# Nanobody swaps against an Alosa MD-2-related lipid-recognition protein

The target is an MD-2-related lipid-recognition domain-containing protein from Alosa.

Target sequence, possibly a single domain: MELSFLSLTLFFFTTMAEGVHWPEHVVCSSPHFQLSYASCDPFQDVGFTLNPCTDLHVQSEFNSTISLLLQHSIEELYLSLDLLHGDQKLLHYDEYLCLHHLPRFPFCGRKKGELINHDWPLKIKSIPFKGLFNIWIQLLNQDGYQIACANVTLIHD

Starting nanobody binder, numbered sequentially along the chain: QVQLQESGGGLVQAGGSLRLSCAASGIRLSIAGSAWYRQTPGKQRERIAIIDVDGGISYVDSVKGRFTISRDDAKNTMYLQMNSLIPEDTAVYYCNLDLDFFPLGKTFWGRGTQVTVSS

A model of the two together, with the target as the first chain:
């Protein structure tokens, strides 16, 4: 009884201590362009689609859809983005998406528990060189709570 | 944060030369279009030299043959070599990066450096 209880407790604690990893989602796989992502938010996965799915030299304008459940309100929303090629950081970029006096998007000001399903027109005019790109994206609200986190893998050849 | 810092401006005699530098941080120059602009008081900024992301270089006619734009990717710095300077080249010179592969499209500017050409 005591040994069995202790073993169940250690097993349960050990299982809960294992990292939660969201699956990698393949969004596009064309002959010379591949795009996939995984949520880095420990509490939720994120939905993302891209249309059309074609090589970048064929099409530079895309329609994407982003879906997530708000774990916190977004009176303010801040984007942080890192772009890497191999081991080299090419860009670190910060931008506000929502400010109280400058709500740039219809989802600004939404509350905890609301579903965000938003279409993002994307223009990927060119990627200046070939290879593997990693993009780390984080969204934070006015209180520093994480709203979303994603690791994106882009292959362009 | 992306930051651009110009240097190398100053006072120079007509017929002289200057080399402007623009050091970038927070972004690699190789992923953006690189340009030099200049502005005289009361006029709009004029783009005078550009290196596009593919390495293509072009100049406005007023500086062609006298100015040379270049980029050192290892130092993450772009340059403008200005030769045969004339008083009409007197202006504030700005470096510029144009990043046009992200949904928000973004342009970055330096603070500018004064070039004054005396006769």
């Amino acid at each position: 009884m005591e040994l069995s209880f202790l073993s169940l407790t250690l097993f349960f604690f050990t299982t809960m201590a294992e990292g939660v990893h969201w699956p990698e989602h393949v969004v596009c796989s064309s002959p010379h362009f591949q795009l996939s992502y995984a949520s880095c938010d420990p509490f939720q996965d994120v939905g993302f689609t891209l249309n059309p799915c074609t090589d970048l030299h064929v099409q530079s304008e895309f329609n994407s859809t982003i879906s997530l459940l708000l774990q916190h309100s977004i009176e303010e929303l801040y984007l942080s983005l890192d772009l890497l090629h191999g081991d080299q950081k090419l860009l670190h970029y910060d931008e506000y998406l929502c400010l109280h006096h400058l709500p740039r998007f219809p989802f600004c000001g939404r509350k905890k528990g609301e579903l965000i399903n938003h279409d993002w027109p994307l223009k990927i005019k060119s990627i200046p060189f070939k290879g593997l790109f990693n993009i780390w994206i984080q969204l934070l609200n006015q209180d520093g709570y994480q709203i979303a986190c994603a690791n994106v893998t882009l292959i362009h050849d | 944060q992306v930051q651009l810092q110009e240097s190398g401006g100053g006072l120079v005699q007509a017929g002289g030369s200057l080399r402007l530098s623009c050091a970038a941080s927070g972004i690699r120059l190789s992923i953006a279009g690189s340009a030099w602009y200049r502005q005289t008081p009361g006029k709009q900024r004029e783009r005078i030299a550009i290196i596009d992301v593919d390495g293509g270089i072009s100049y406005v006619d007023s500086v062609k043959g006298r100015f040379t734009i270049s980029r050192d990717d290892a130092k993450n710095t772009m340059y403008l070599q200005m030769n045969s300077l004339i008083p009409e080249d007197t202006a504030v010179y700005y470096c510029n990066l144009d990043l046009d592969f992200f949904p928000l499209g973004k342009t970055f500017w330096g603070r500018g450096t004064q070039v004054t050409v005396s006769s």

All structures and effects on binding here are computed, not measured, and may be mistaken.

## Round 1: Val53→Pro/Asp100→Asn/Pro103→Ala

Val53→Pro/Asp100→Asn/Pro103→Ala is predicted to be neutral, so the starting design remains the running best. In the binder's CDR3, Asn100 still lies against target Lys125 but lacks the charge for aspartate's salt bridge. Ala103, like the proline, only grazes the target. Meanwhile, Pro53 in CDR2 settles against target Pro128, and binder Phe102 gains target Ile127 and Leu154. Added packing may offset the lost charge pair, though the swaps cannot be judged separately.

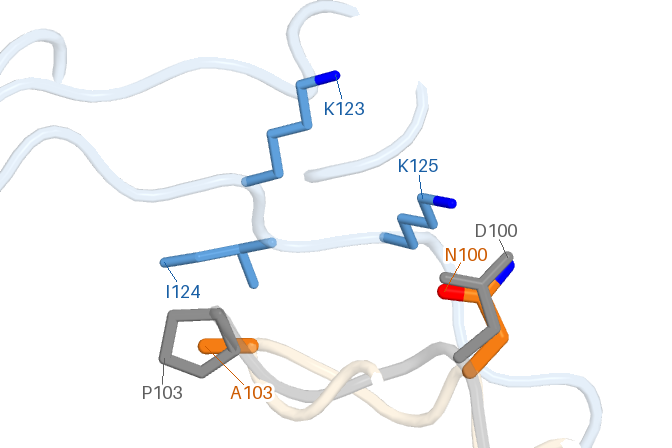
Pro103→Ala and Asp100→Asn near target Lys123, Ile124 and Lys125, with the old binder laid onto the new pose, old side chains gray, new ones orange and target residues blue. These views use one predicted model apiece and draw its polar contacts as dashes; the discussion ignores those that don't recur across predictions.

## Round 2: Ile31→Phe

Ile31→Phe scores below the running best and is dropped. In CDR1, isoleucine rests against target Leu90 and Phe129. Phenylalanine keeps Leu90 but trades Phe129 for Leu83. Both side chains are hydrophobic, so shape is the likely difference, with the compact branch fitting better than a broad ring.

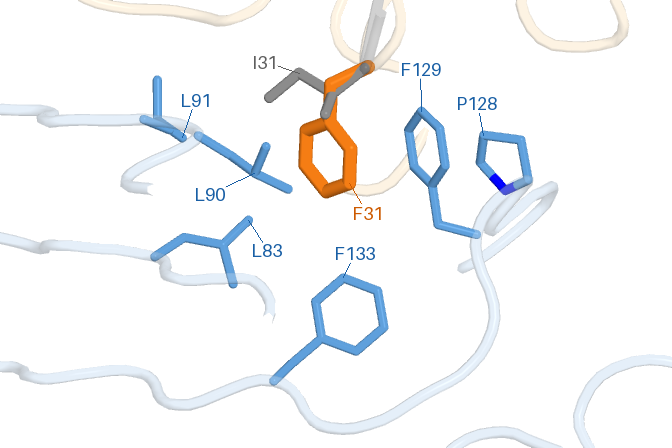
Ile31→Phe among target Leu83, Leu90 and Phe129.

## Round 3: Leu99→Lys

Leu99→Lys scores about level with the running best and is not kept. Leucine touches target Leu91, whereas lysine finds no lasting partner. Elsewhere, binder Phe102 and Pro103 gain target Tyr93, and binder Asp100 loses its packing against target Lys125. The Leu91 contact from this position appears dispensable, perhaps because CDR3 can settle differently.

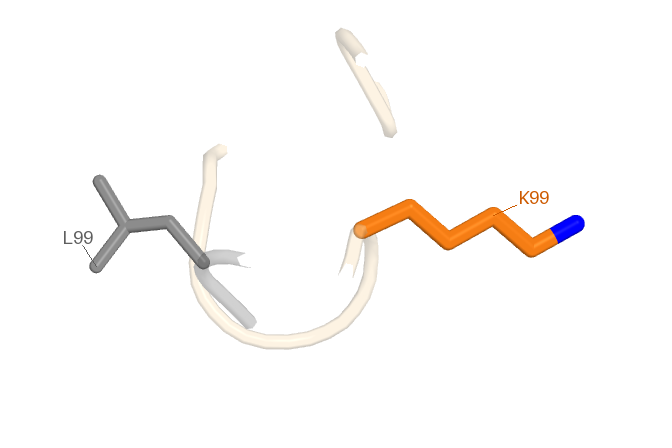
Leu99→Lys, with the old binder laid onto the new pose and no target residue near enough to draw.

## Round 4: Ser30→Lys/Ile31→Thr/Pro103→Asp

The prediction for Ser30→Lys/Ile31→Thr/Pro103→Asp is neutral, and the running best stands. Binder Lys30 reaches farther than serine, hydrogen bonding to target Gln88 and leaning on Phe129, while the smaller, more polar Thr31 loosens its hold on target Leu90 and Phe129. In CDR3, Asp103 meets target Lys123, and Phe101 and Phe102 add packing, but Leu99 leaves target Leu91. These gains and losses may cancel.

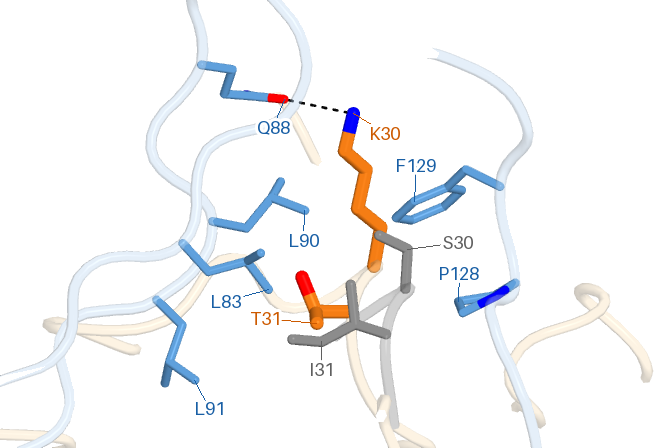
Ser30→Lys and Ile31→Thr beside target Gln88, Leu90 and Phe129.

## Round 5: Ser30→Phe

Ser30→Phe leaves predicted binding about unchanged and is set aside. Serine only skims target Pro128 and Phe129, while the ring lies against Leu90 and Phe129, a reasonable hydrophobic match. CDR3 also picks up target Leu81, Trp120 and Pro121, but binder Phe101 loses target Leu83. Filling this space brings no net benefit here.

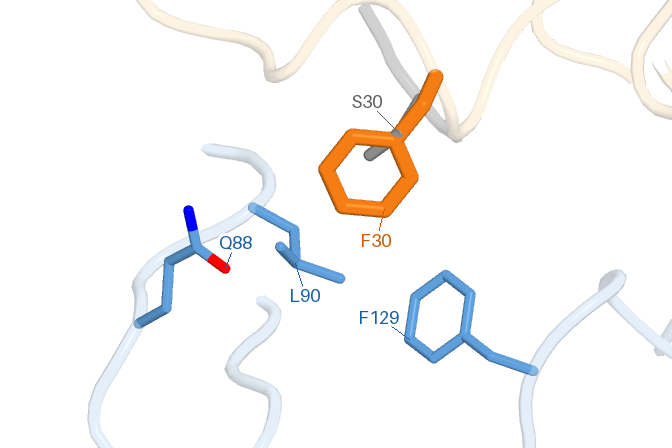
Ser30→Phe with target Gln88, Leu90 and Phe129.

## Round 6: Arg28→Leu

Arg28→Leu is predicted to impair binding and is discarded. Binder Arg28 lies against Leu90 on a target strand, and their backbones share a hydrogen bond. Leucine preserves both interactions and adds target Gln88, while CDR3 exchanges some hydrophobic contacts. The contacts do not readily explain the decline.

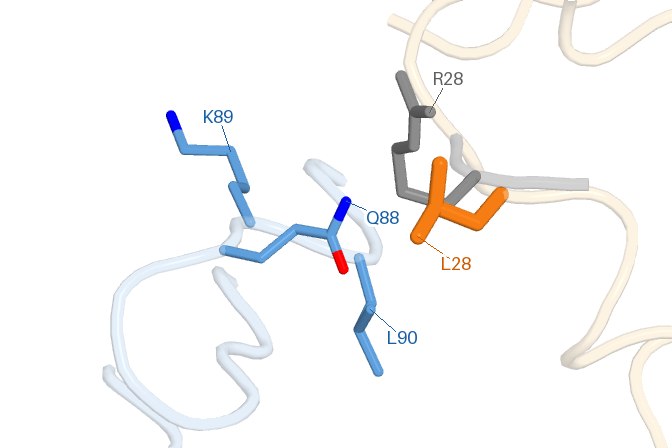
Arg28→Leu alongside target Gln88, Lys89 and Leu90.

## Round 7: Arg28→Gly

Arg28→Gly scores far below the running best and is not carried forward. The binder can no longer be placed reliably on the target, so its new contacts are unknown. Glycine removes the side chain that covered target Leu90 and makes the backbone more flexible, which may undermine CDR1's pairing with that strand.

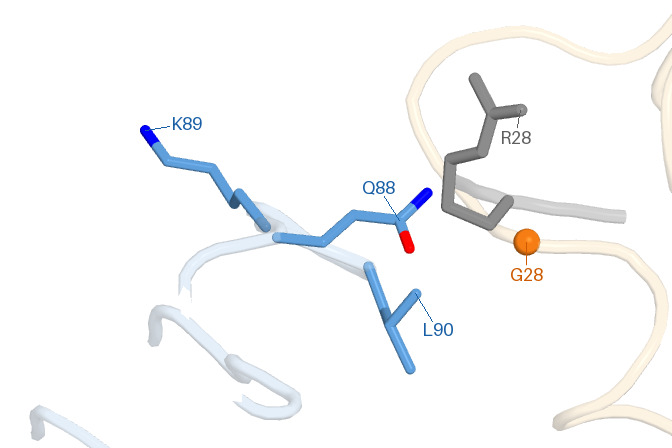
Arg28→Gly, shown with target Gln88, Lys89 and Leu90.

## Round 8: Gly26→His

Gly26→His is predicted to improve binding and gives a new running best. Histidine retains glycine's backbone hydrogen bond with target His92. The differences lie elsewhere: binder Lys106 gains a hydrogen bond to target Tyr93, and binder Gln1 loses one to target Asp94. With no new contact from the histidine itself, one possible explanation is that replacing glycine steadies CDR1 against the strand.

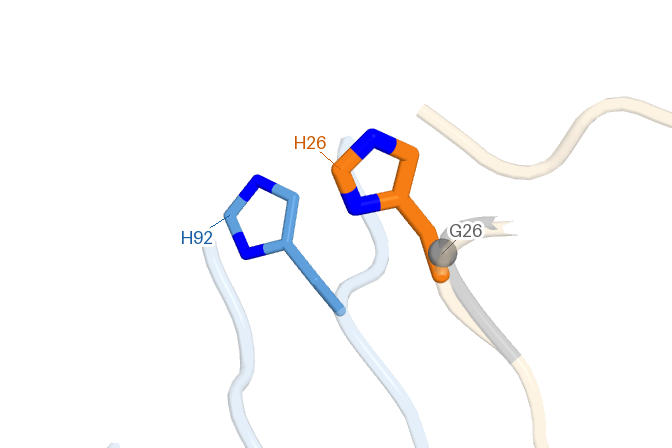
Gly26→His next to target His92.

## Round 9: His26→Gly/Ser30→Tyr/Asp100→Arg

Together, His26→Gly/Ser30→Tyr/Asp100→Arg is predicted to be strongly deleterious, so the His26 design stays. Binder Gly26 keeps the backbone bond to target His92, but the hydrogen bond from binder Lys106 to target Tyr93 disappears. At binder position 30, tyrosine adds target Leu90 to the Phe129 contact that serine now makes. Binder Arg100 loses target Lys125 altogether. Charge reversal is a plausible cause, although this round cannot separate it from the other swaps.

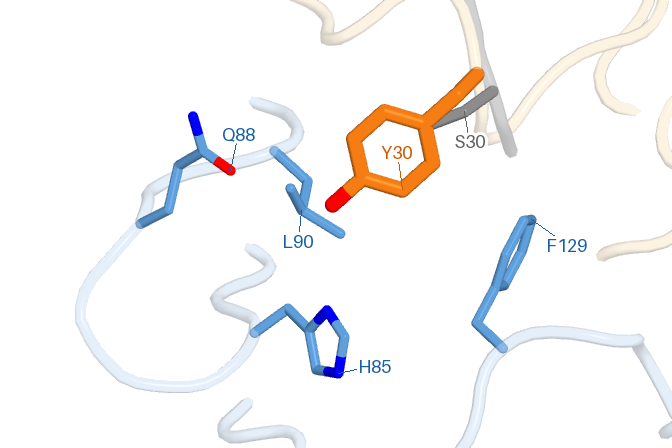
Ser30→Tyr near target His85, Gln88, Leu90 and Phe129.

## Round 10: Asp100→Arg

Asp100→Arg alone scores far below the running best and is rejected. Aspartate both touches target Lys125 and forms a salt bridge with it, whereas arginine holds no stable contact. Binder Val53 also loses target Pro128. This swap is enough for a large predicted loss without its round 9 companions, probably because it sets a positive charge against the lysine.

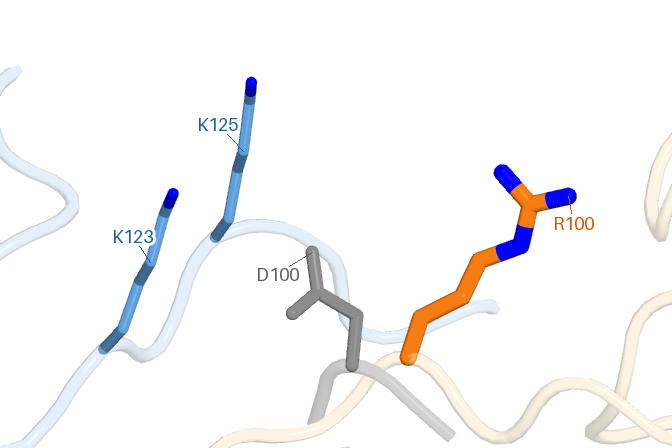
Asp100→Arg with target Lys123 and Lys125.

## Round 11: Arg28→Lys

Arg28→Lys is predicted to be neutral, and arginine stays. Lysine maintains the backbone bond and side-chain contact with target Leu90 and also reaches Gln88. Leucine makes those same contacts in round 6 yet fares worse, suggesting that a long, flexible side chain suits this position better than a shorter, branched one.

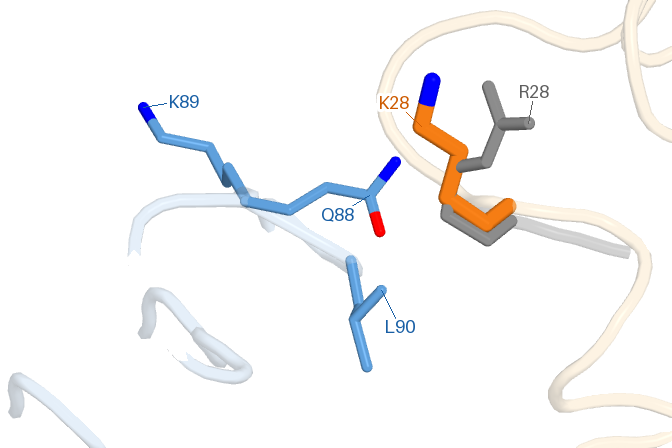
Arg28→Lys beside target Gln88, Lys89 and Leu90.

## Round 12: Pro103→Ala

Pro103→Ala scores above the running best and is carried forward with His26. Proline sits against target Trp120 and Leu122, while alanine only brushes Leu122, Lys123 and Ile124. The pose shifts: binder Val53 gains target Phe129, binder Phe101 gains target Phe129 and Phe133, and binder Phe102 leaves target Leu81.

Removing proline's rigid ring may let CDR3 seat itself better on the target's aromatic patch. The same swap belongs to the neutral combination in round 1, so its effect seems to depend on the rest of the sequence.

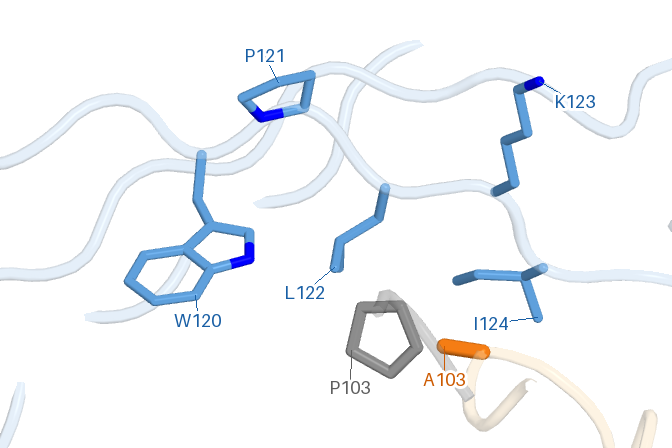
Pro103→Ala along the target stretch from Trp120 to Ile124.

## Round 13: Arg28→Met/Ser30→Tyr/Gly105→Asp

Arg28→Met/Ser30→Tyr/Gly105→Asp is predicted to be beneficial, and all three swaps join the running best. Binder Met28, long and unbranched, keeps the backbone bond and packing with target Leu90 and adds Gln88. Binder Tyr30 rests on target Phe129, which serine only grazes in the preceding pose. Binder Asp105 comes lightly against target Lys125, where glycine had no partner, and may offer some charge attraction, though no salt bridge appears. Each change is chemically plausible, but none can take the credit alone.

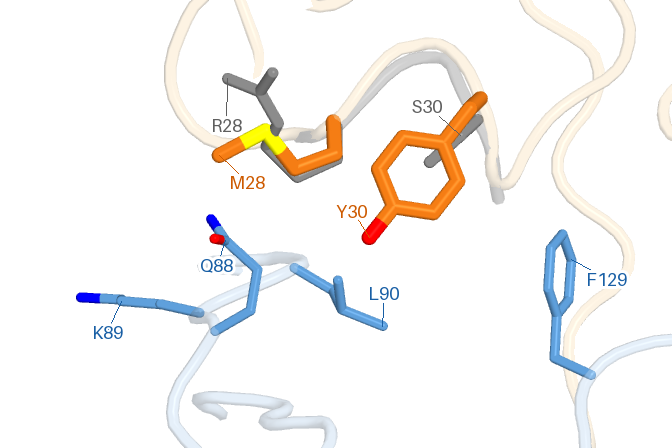
Arg28→Met and Ser30→Tyr with target Gln88, Lys89, Leu90 and Phe129.

## Round 14: Leu99→Gly

Leu99→Gly is predicted to impair binding severely, so leucine stays. By now it makes only glancing contact with target Leu91, and glycine has no steady partner. Yet despite some gains elsewhere, binder Val53, Phe101 and Phe102 lose target Phe129, Phe133 and Ile124, respectively. Since lysine is tolerated in round 3 without a target contact, a side chain here probably serves mainly to support the shape of CDR3.

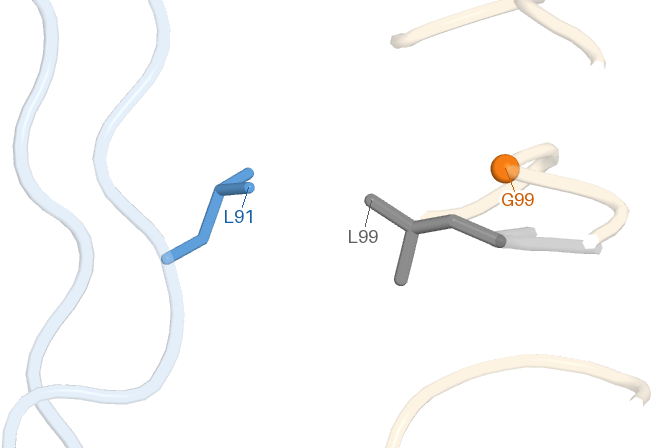
Leu99→Gly near target Leu91.

## Round 15: Asp100→Tyr

Asp100→Tyr scores on a par with the running best and is not adopted. Tyrosine stays against target Lys125 and replaces the salt bridge with a hydrogen bond, while binder Gln1 gains a backbone hydrogen bond to target Asp94. Alongside the asparagine and arginine results, this suggests that the position needs a compatible partner for the lysine, which need not be negatively charged.

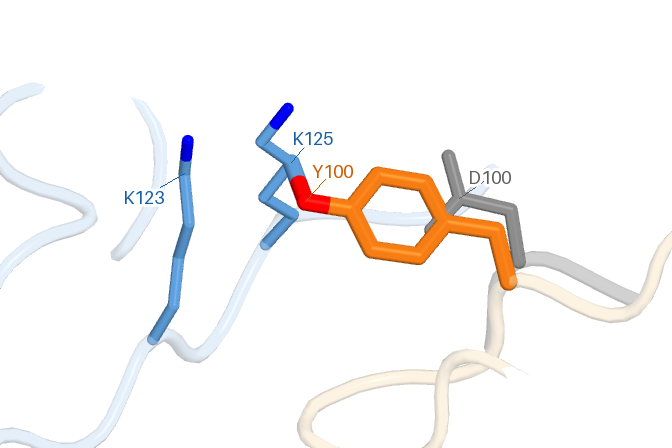
Asp100→Tyr beside target Lys123 and Lys125.

## Round 16: Ile27→Leu/Ala103→Ser/Leu104→Met

With Ile27→Leu/Ala103→Ser/Leu104→Met, the design scores far below the running best, and none of the swaps is kept. Binder Leu27 touches target Leu91 as isoleucine does. Binder Ser103 draws closer to target Leu122 and Lys123, hydrogen bonding to the latter's backbone, and binder Met104 firms up contact with target Leu91 and Tyr93. Binder Val53 loses target Phe129. These contacts, mostly gains, do not explain so large a drop, and no single swap can be blamed.

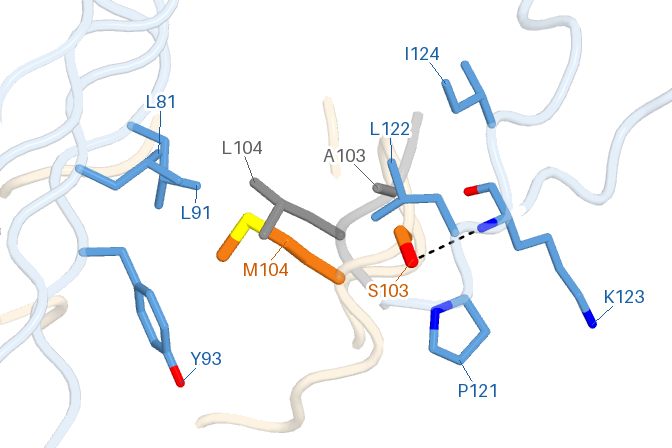
Ala103→Ser and Leu104→Met among target Leu91, Tyr93, Leu122 and Lys123.

## Round 17: Phe101→Gly

Phe101→Gly is predicted to be deleterious, and phenylalanine is retained. Its ring nestles among target Leu83, Ile127, Phe129 and Phe133, none of which glycine engages. Neighboring binder Phe102 picks up target Leu83 but gives up Ile124 and Leu154. The hydrophobic patch appears to be better covered by both rings together.

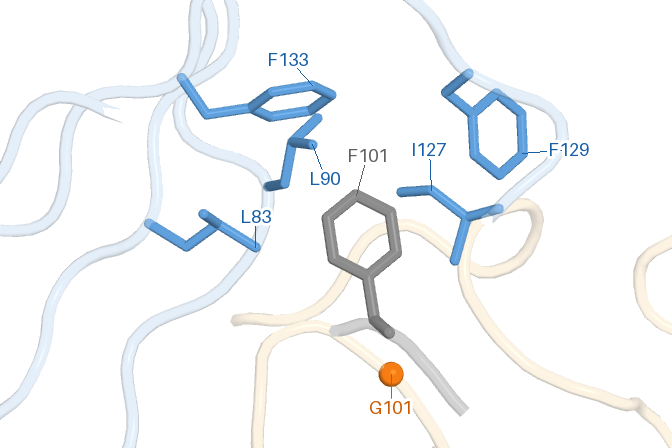
Phe101→Gly with target Leu83, Ile127, Phe129 and Phe133.

## The final design and what the target favors

The best design overall comes from round 13 and carries Gly26→His/Arg28→Met/Ser30→Tyr/Pro103→Ala/Gly105→Asp. It scores far above the start, and its interface is predicted with confidence.

Final sequence: QVQLQESGGGLVQAGGSLRLSCAASHIMLYIAGSAWYRQTPGKQRERIAIIDVDGGISYVDSVKGRFTISRDDAKNTMYLQMNSLIPEDTAVYYCNLDLDFFALDKTFWGRGTQVTVSS

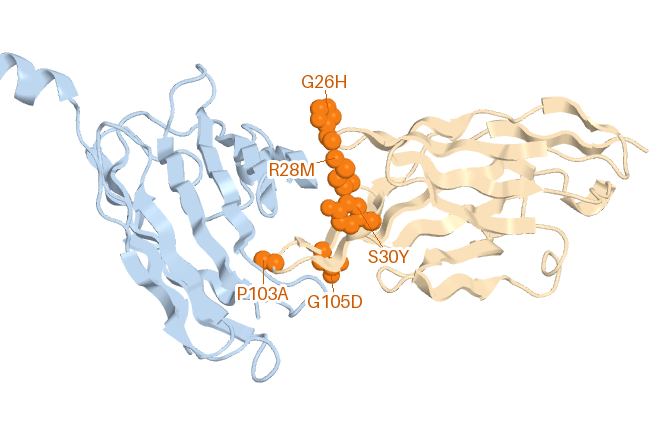
The whole final complex, with the target pale blue, the binder pale orange and side chains that differ from the start as orange spheres.

The predictions favor a CDR1 that pairs with the target strand, through backbone hydrogen bonds from binder positions 26 and 28 to target His92 and Leu90. Histidine is preferred to glycine at 26. Position 28 suits a long, flexible side chain such as arginine, lysine or methionine, the last tested only in combination. Binder Ile27 and Ile31 cover target Leu91 and Leu90, while binder Tyr30 and Val53 meet target Phe129, although a ring at 30 shows no benefit alone.

In CDR3, the predictions favor large hydrophobic rings at 101 and 102. Binder Phe101 covers the patch around target Phe129 and Phe133. Binder Phe102 reaches toward target Leu56, Ile124 and Leu154 and bonds to the backbone of target Lys125. That lysine's side chain suits an acidic or hydrogen-bonding partner at binder position 100. Alanine at 103 and a substantial side chain at 99 seem to help position the loop. Binder Lys106 and Phe108 rest on target Tyr93, with the lysine also forming a salt bridge to target Glu95.

On the binder, the predictions argue against glycine at 28, 99 or 101, leucine at 28, phenylalanine at 31 and arginine at 100.